Nanobody edits against a bacterial endonuclease

The target is a bacterial endonuclease, or possibly one domain of it. Its sequence: MEFTKEELTEARRQIASTIHKLRETVKTLEGKERPERYKAQITLAARRIKAFEIAVSLIEDALAEREMGTGRG

The binder is a 119-residue nanobody that starts as: ELQLVESGGGLVQAGGSLTVSCAASGFTSFSGAVGWSRQAPGKERELVAAILFSGRIVYADTVKGRFTISRDNAKNTLYLQMNSLKPEDTAMYYCAKGGPFSRYDDDYWGQGTQVTVSG

Folding the sequences together gives this model.
């Protein structure tokens, strides 16, 4: 299955936006007066961020491969 | 903040060899996809070589067999060994971090190092 460059670029943009929102959520929870109350939420968000960073990295690899394989050859 | 500093460029005769280096300073390492791009005057910037997140290495067809990318994570340094240089390789060489020059906030280029191939 081959995705287009445009599809991969949009998927990366959407996932990156989600990572940003998760990071902002973590900042908010860590800045609360009693952040230990939110430890489970912070841990879950961190795991999700890591998972999405892996996905972004795979998408970036696919985009790099397209640039090398379809370039000025 | 991440700073990328390229060095090692210069003037070299066609058929010669040259190694360019990129040192990363600041808060980060060369984790993830990293690579080299180049831009000749009047030309579009092009990706030359990359180490992918998977660890796989890819090269543009125009440099395969002549260029070798490598990374030393202990020194936080990326290298590009260039052999069998041609006048067409003349360009400003930039190291880059992230996918093919673009992450969702792409500003990880240095000022570049000039490679000039004569003959």
């Amino acid at each position: 299955m081959e995705f287009t460059k445009e599809e991969l670029t949009e998927a990366r943009r959407q996932i990156a936006s989600t990572i940003h929102k998760l990071r902002e959520t973590v900042k908010t929870l860590e800045g609360k007066e009693r952040p230990e109350r939110y430890k489970a939420q912070i841990t879950l968000a961190a795991r999700r961020i890591k998972a999405f960073e892996i996905a972004v990295s795979l998408i970036e690899d696919a985009l790099a491969e397209r640039e090398m394989g379809t370039g000025r050859g | 903040e991440l700073q990328l500093v390229e060095s090692g460029g210069g003037l070299v005769q066609a058929g010669g060899s040259l190694t360019v280096s990129c040192a990363a300073s600041g808060f980060t390492s060369f984790s993830g996809a990293v690579g080299w791009s180049r831009q000749a005057p009047g030309k579009e910037r092009e990706l030359v070589a990359a180490i992918l997140f998977s660890g796989r290495i890819v090269y543009a067809d125009t440099v395969k067999g002549r260029f070798t990318i490598s990374r030393d994570n202990a020194k936080n340094t990326l290298y590009l060994q260039m052999n069998s240089l041609k006048p067409e390789d003349t360009a400003m060489y930039y190291c880059a971090k992230g996918g093919p020059f673009s992450r969702y906030d792409d500003d990880y280029w240095g000022q570049g190092t000039q490679v000039t191939v004569s003959g």

The site is mostly helical, taking in target R12, much of the stretch from I54 to M68, and the loop just beyond. Numbering runs sequentially along each chain, with no antibody scheme. However plausible they look, the structures and binding effects here are computed, not measured. Each round edits the best design so far, which I call the reference.

Round 1. The edit is Y to D at position 104, in CDR3. The starting design has no reliable pose, so Y104 has no assigned contacts. Carrying the edit, the binder is predicted to bind like the reference. It still cannot be placed on the target, and the reference stays.

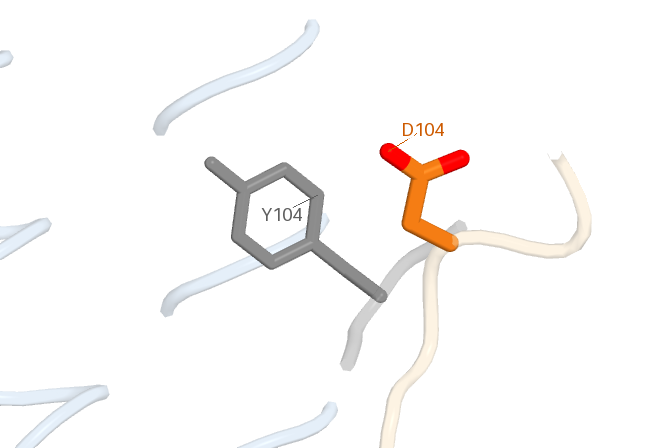
Y to D at position 104, old side chain gray and new orange; target residues, blue in close-ups, are too distant to appear. The close-ups each come from a single predicted structure, whose polar contacts are dashed; the text follows the consensus of the predictions, so the two can differ.

Round 2. This pairs A to P at position 33 (CDR1) with V to L at position 58 (CDR2), again with no earlier contacts to consult. The variant outperforms the reference in predicted binding and replaces it. A pose emerges, with P33 against target E60 and binder L58 against target E65, M68 and T70. Proline may stiffen CDR1 and leucine may reach farther than valine, but their contributions cannot be separated here.

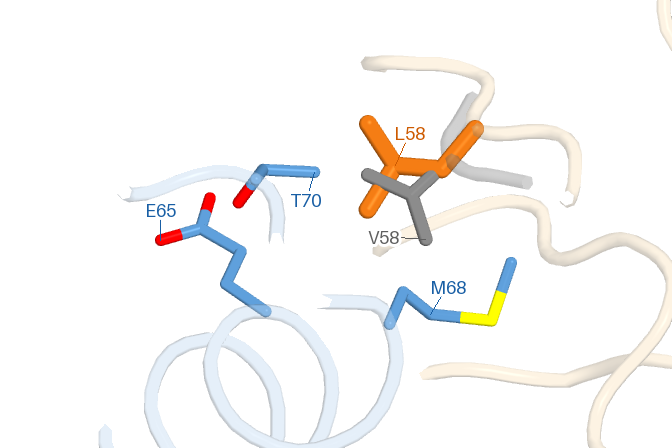
V to L at position 58, with target E65, M68 and T70.

Round 3. The edits are S to T at position 54 in CDR2, plus F to Y at 101 and S to R at 102 in CDR3. Only S54 has a steady contact, a backbone hydrogen bond with target D61. The modelled effect is improved binding, and all three carry forward. T54 keeps that bond, Y101 has no stable partner, and framework L47 gains a backbone hydrogen bond with target E67. However, R102 sits near the similarly charged target R12, which loses its salt bridge to binder D105. These mixed changes do not readily explain the gain.

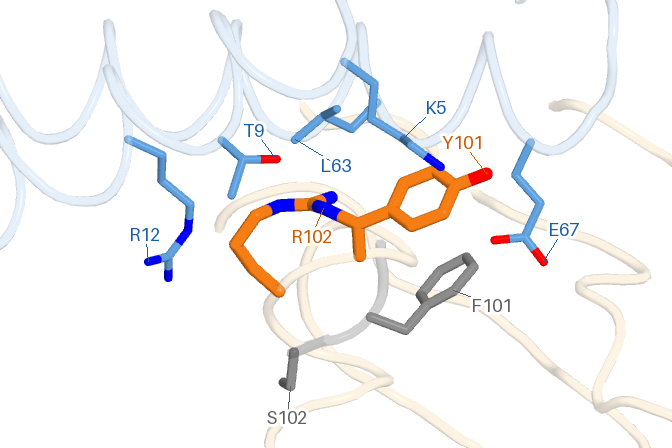
S to R at position 102 and F to Y at 101, with target K5, T9, R12, L63 and E67.

Round 4. Here it is D to G at position 107, a CDR3 residue with no lasting target contact. The predicted call is essentially no change in binding, so D107 stays. Glycine makes no contact either, which suggests this side chain matters little.

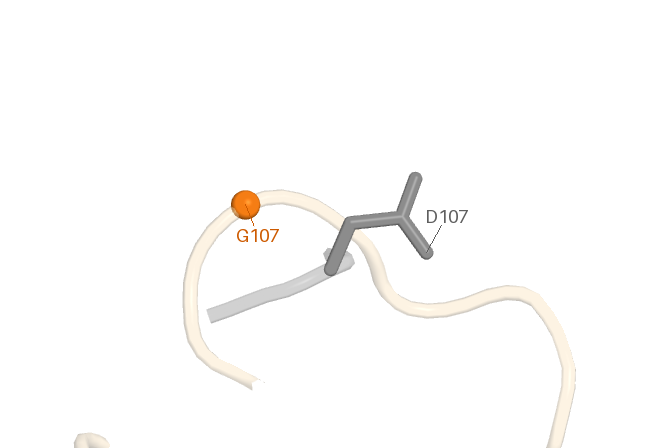
D to G at position 107, with no target residue close enough to draw.

Round 5. This combines F to D at position 53 (CDR2), L to N at 58 and Y to H at 101. F53 lies on target I54, S57 and L58 and has a backbone hydrogen bond with D61. Binder L58 meets target E65 and M68, while Y101 is unengaged. Binding drops sharply, per the model, and the edits are discarded. No dependable pose remains, probably because polar side chains replace two hydrophobic contacts, one adding negative charge near an acidic helix.

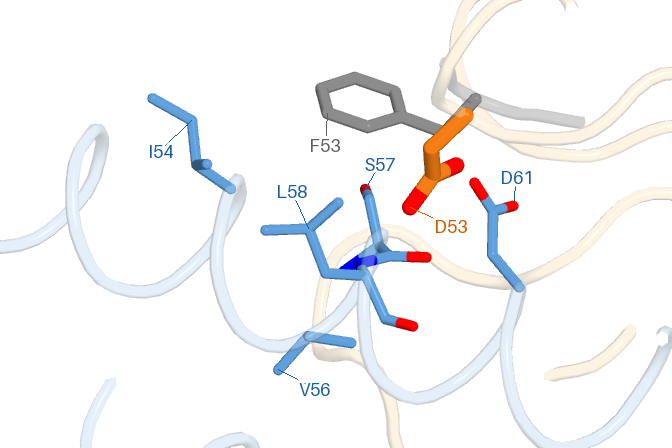
F to D at position 53, with target I54, V56, S57, L58 and D61.

Round 6. The edit is P to S at position 33, where proline rests on target E60 and D61. It appears to impair predicted binding severely, so proline stays. Serine only grazes D61, and new packing of binder Y101 on target A64 and E67 does not compensate. This lone edit shows that P33 matters to the prediction, perhaps for both its ring's fit and its rigid backbone.

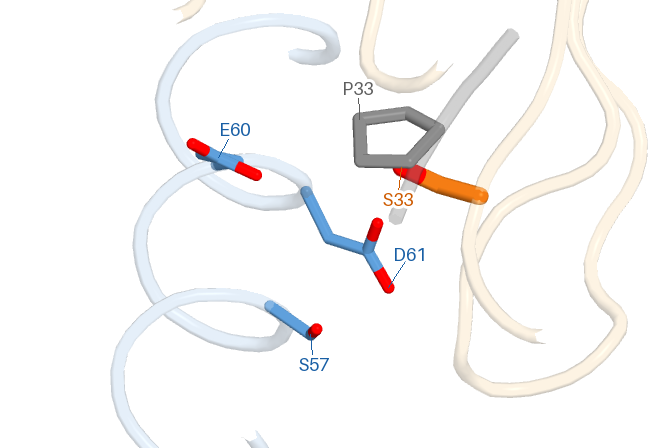
P to S at position 33, with target S57, E60 and D61.

Round 7. The edits are P to A at position 33, T to S at 54 and R to G at 103 (CDR3). P33 contacts target E60 and D61, T54 has its backbone bond with D61, and R103 has no steady partner. Carrying these, the binder is predicted to bind worse than the reference, which stands. A33 only brushes the two acids and S54 keeps the bond, while G103 skims target R12 and Y101 picks up target I19. Losing proline's packing is a likely contributor.

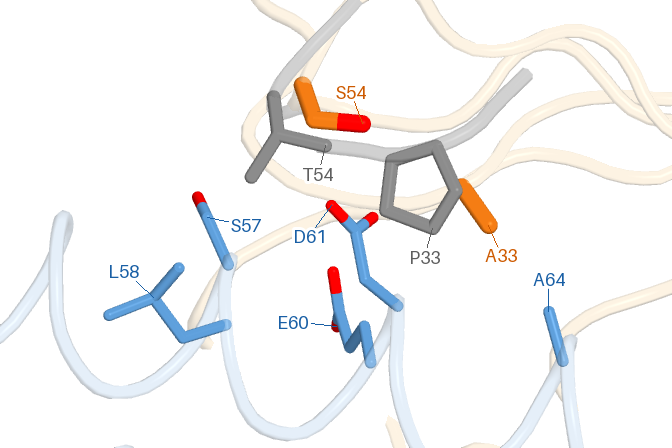
P to A at position 33 and T to S at 54, with target S57, L58, E60, D61 and A64.

Round 8. CDR3 takes G to A at position 99, P to I at 100 and Y to D at 104. G99 lightly touches target E60, and the others hold no steady contact. The variant's computed binding outperforms the reference, and it takes over. The pose shifts: I100 sits on target A64, A99 grazes target R12 and E60, and D104 stays free. Binder Y101 now meets E60, and R103 forms a salt bridge with target E67, which loses its backbone bond with binder L47. Replacing proline may let the loop rearrange while isoleucine covers the small, nonpolar A64, though no edit is isolated.

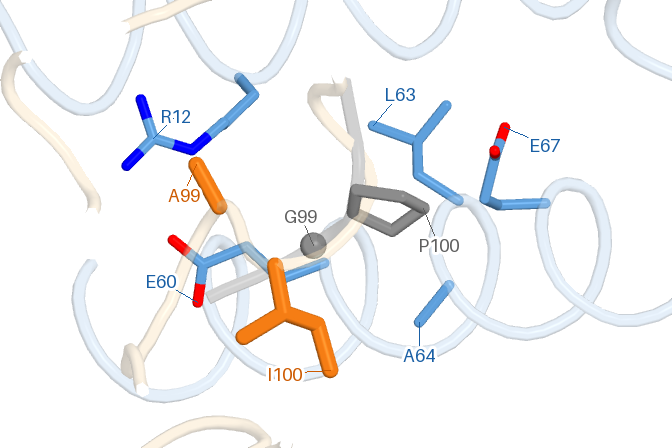
P to I at position 100 and G to A at 99, with target R12, E60, L63, A64 and E67.

Round 9. This tries P to Y at position 33, L to Y at 52 (CDR2) and F to Y at 53. P33 touches target E60, L52 lies along target D61 and E65, and F53 covers target I54, S57 and L58. The predicted effect is a large reduction in binding, and nothing is kept. The variant has no trustworthy pose, plausibly because three larger side chains crowd a close-fitting surface.

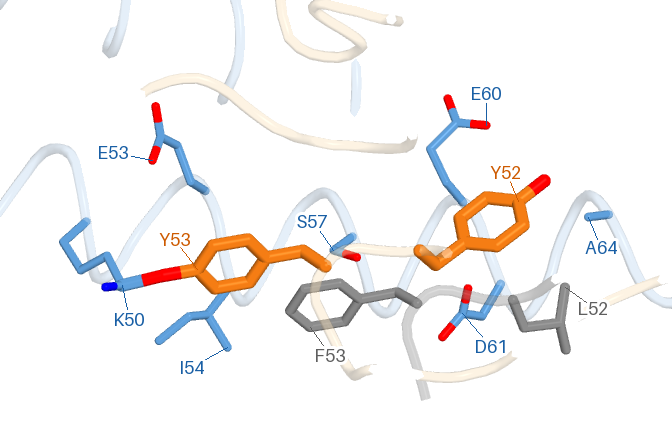
F to Y at position 53 and L to Y at 52, with target residues including I54, S57, E60 and D61.

Round 10. P to A at position 33, T to S at 54 and R to G at 103 return on the current reference. Here P33 meets target E60, T54 bonds with target D61, and R103 pairs with target E67. The predicted call is much weaker binding, so the reference holds. A33 barely reaches E60 and D61, S54 retains the backbone bond, and G103 loses contact. The lost salt bridge could add to the cost of removing proline.

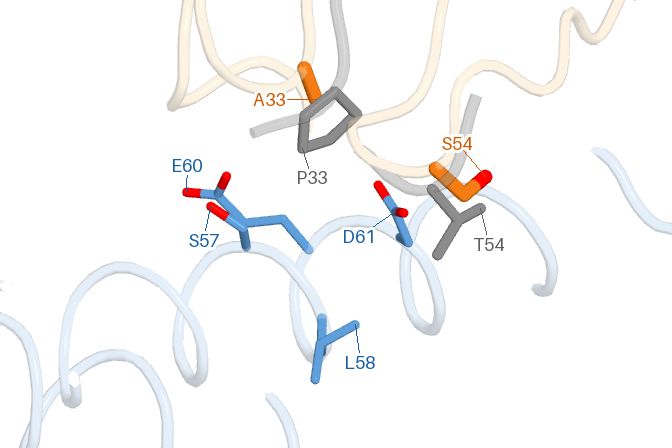
P to A at position 33 and T to S at 54, with target S57, L58, E60 and D61.

Round 11. The edits are T to S at position 54 and Y to F at 101. T54 has its backbone bond with target D61, while Y101 hydrogen-bonds to target R12 and leans on E60 and L63. Binding drops, per the model, and neither edit is kept. S54 preserves its bond, but F101 rests on target L63 and A64 with no hydroxyl to offer R12. That is a plausible cause, although serine may share the blame.

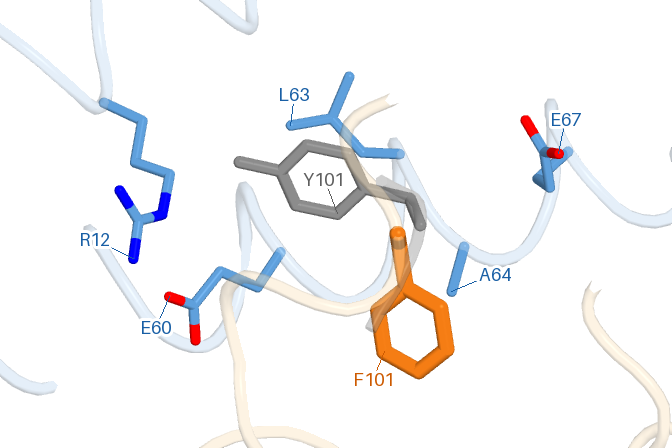
Y to F at position 101, with target R12, E60, L63, A64 and E67.

Round 12. The edit is P to H at position 33, which sits against target E60. In the model it appears to impair binding badly, and it is dropped. No reliable pose survives. Since the small serine also fares poorly, proline's shape or backbone constraint probably matters more than size alone.

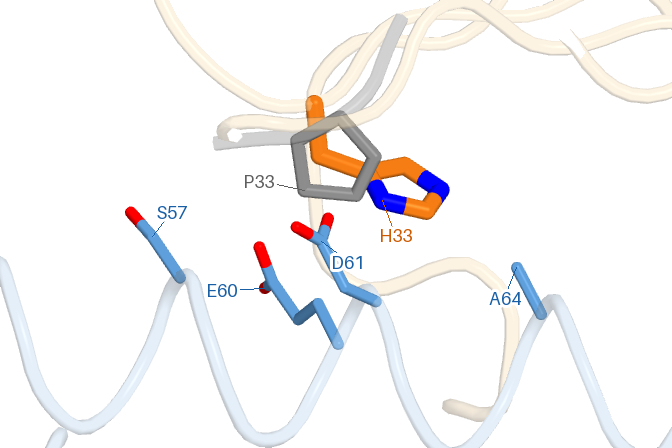
P to H at position 33, with target S57, E60, D61 and A64.

Round 13. This takes just P to A at position 33 and T to S at 54, whose partners are target E60 and D61 respectively. Carrying the pair, the binder is expected to bind far worse than the reference, which stays. A33 again makes only glancing contact and S54 keeps its bond. A large loss like that in round 10 therefore does not require removing R103, and the missing proline is the likelier cause.

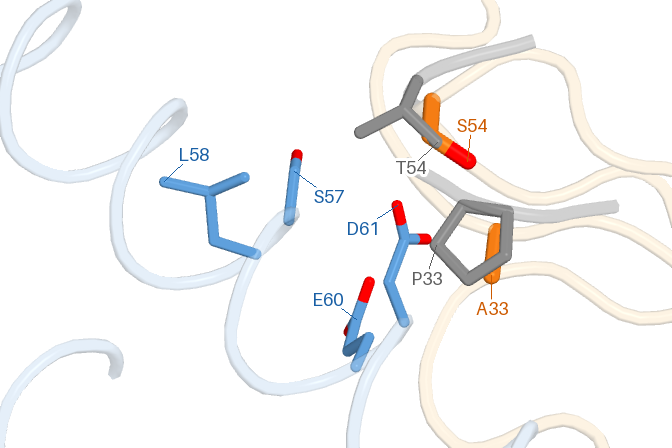
P to A at position 33 and T to S at 54, beside target S57, L58, E60 and D61.

Round 14. The edits are A to F at position 50 (CDR2), L to Y at 52 and Y to M at 101. A50 grazes target M68, L52 contacts target D61 and E65, and Y101 engages target R12, E60 and L63. The variant greatly underperforms the reference in predicted binding and is set aside. F50 covers target A64 and M68, and Y52 adds a hydrogen bond to E65, but M101 only skims target E67. The pose moves, and binder L47, L58 and I100 lose their packing on target E67, E65 and A64 respectively. The added bulk may buy local contacts at the expense of the wider fit.

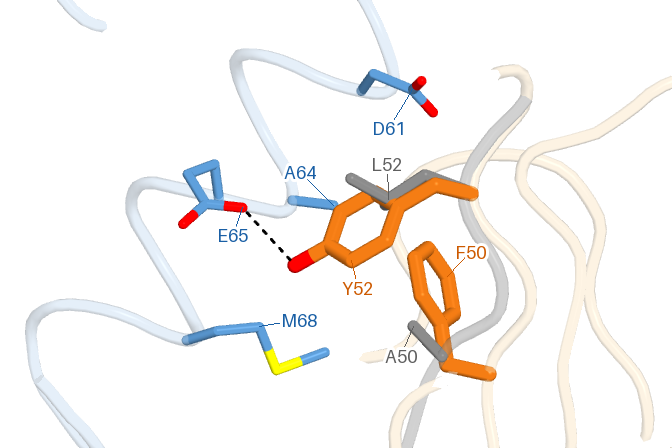
L to Y at position 52 and A to F at 50, with target D61, A64, E65 and M68.

Round 15. This combines P to N at position 33, F to H at 53 and L to F at 58. P33 rests on target E60, F53 on the patch around target I54, and binder L58 on target E65 and M68. The computed effect is a steep reduction in binding, so the reference is unchanged. The variant cannot be placed with confidence, likely because three packing positions are disturbed at once.

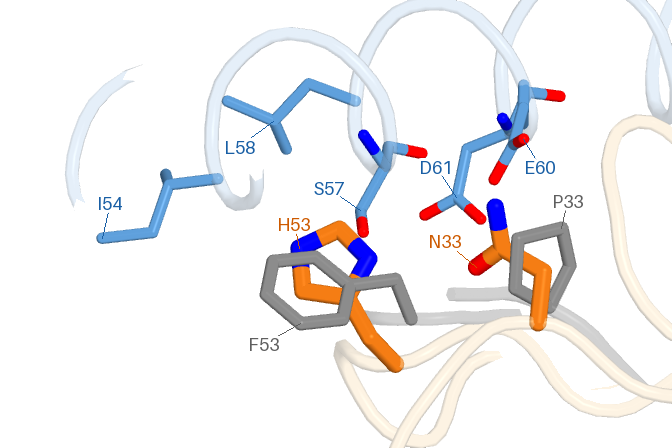
F to H at position 53 and P to N at 33, with target I54, S57, L58, E60 and D61.

Round 16. CDR2 takes L to Y at position 52, R to Y at 56 and Y to D at 59. L52 lies on target D61 and E65, R56 forms a salt bridge with E65, and Y59 brushes target M68. The predicted call is far weaker binding, and none is retained. There is no dependable pose to inspect, but losing a positive charge and adding a negative one probably suits this acidic surface poorly.

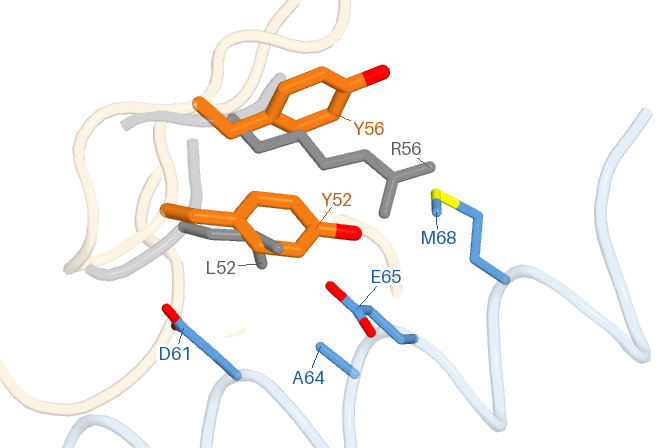
L to Y at position 52 and R to Y at 56, with target D61, A64, E65 and M68.

Round 17. The edit is S to L at position 29, a CDR1 residue without steady target contact. Binding rises, per the model, and this becomes the reference. L29 has no stable contact either, yet binder S31 gains a backbone hydrogen bond with target S57, and P33 now also rests on S57. The benefit is presumably indirect, through the shape of CDR1.

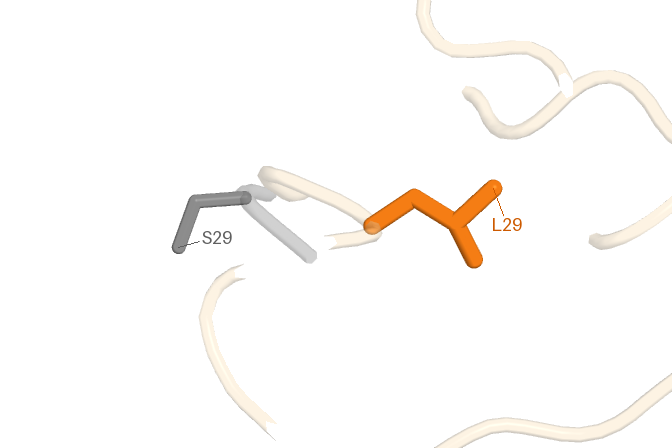
S to L at position 29, with no target residue close enough to draw.

The best design overall comes from round 17 and also carries the edits of rounds 2, 3 and 8. It is predicted to bind far better than the start, with moderate confidence in its interface. Its sequence: ELQLVESGGGLVQAGGSLTVSCAASGFTLFSGPVGWSRQAPGKERELVAAILFTGRILYADTVKGRFTISRDNAKNTLYLQMNSLKPEDTAMYYCAKGAIYRRDDDDYWGQGTQVTVSG

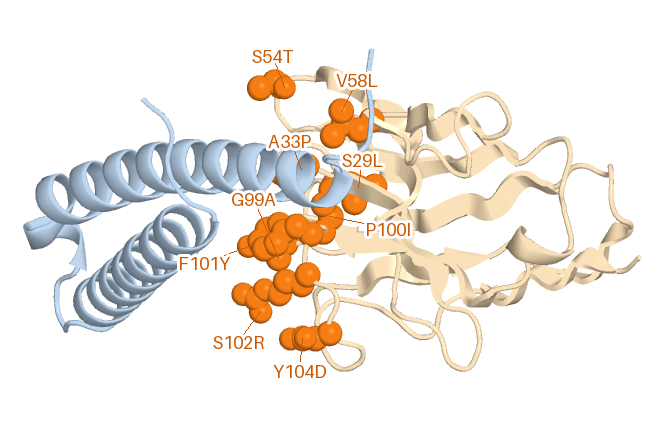
The final complex, target pale blue and binder pale orange, with side chains that differ from the start as orange spheres.

Against this target, the predictions favor close nonpolar packing along the helical site, supported by polar contacts. The clearest preference is proline at binder position 33, over target S57 and E60. The other interface preferences rest on combined edits and modelled contacts: phenylalanine at 53 over target I54 and L58, leucines at 47, 52 and 58 along target D61 to M68, and isoleucine at 100 on target A64. Arginines at 56 and 103 pair with target E65 and E67, tyrosine at 101 hydrogen-bonds to target R12, and binder S31 and T54 make backbone hydrogen bonds with target S57 and D61. Leucine at 29 seems to help from outside the interface. The predictions argue against replacing P33, making binder positions 53 and 58 polar, adding acids to CDR2, or crowding positions 50 and 52 with aromatic rings.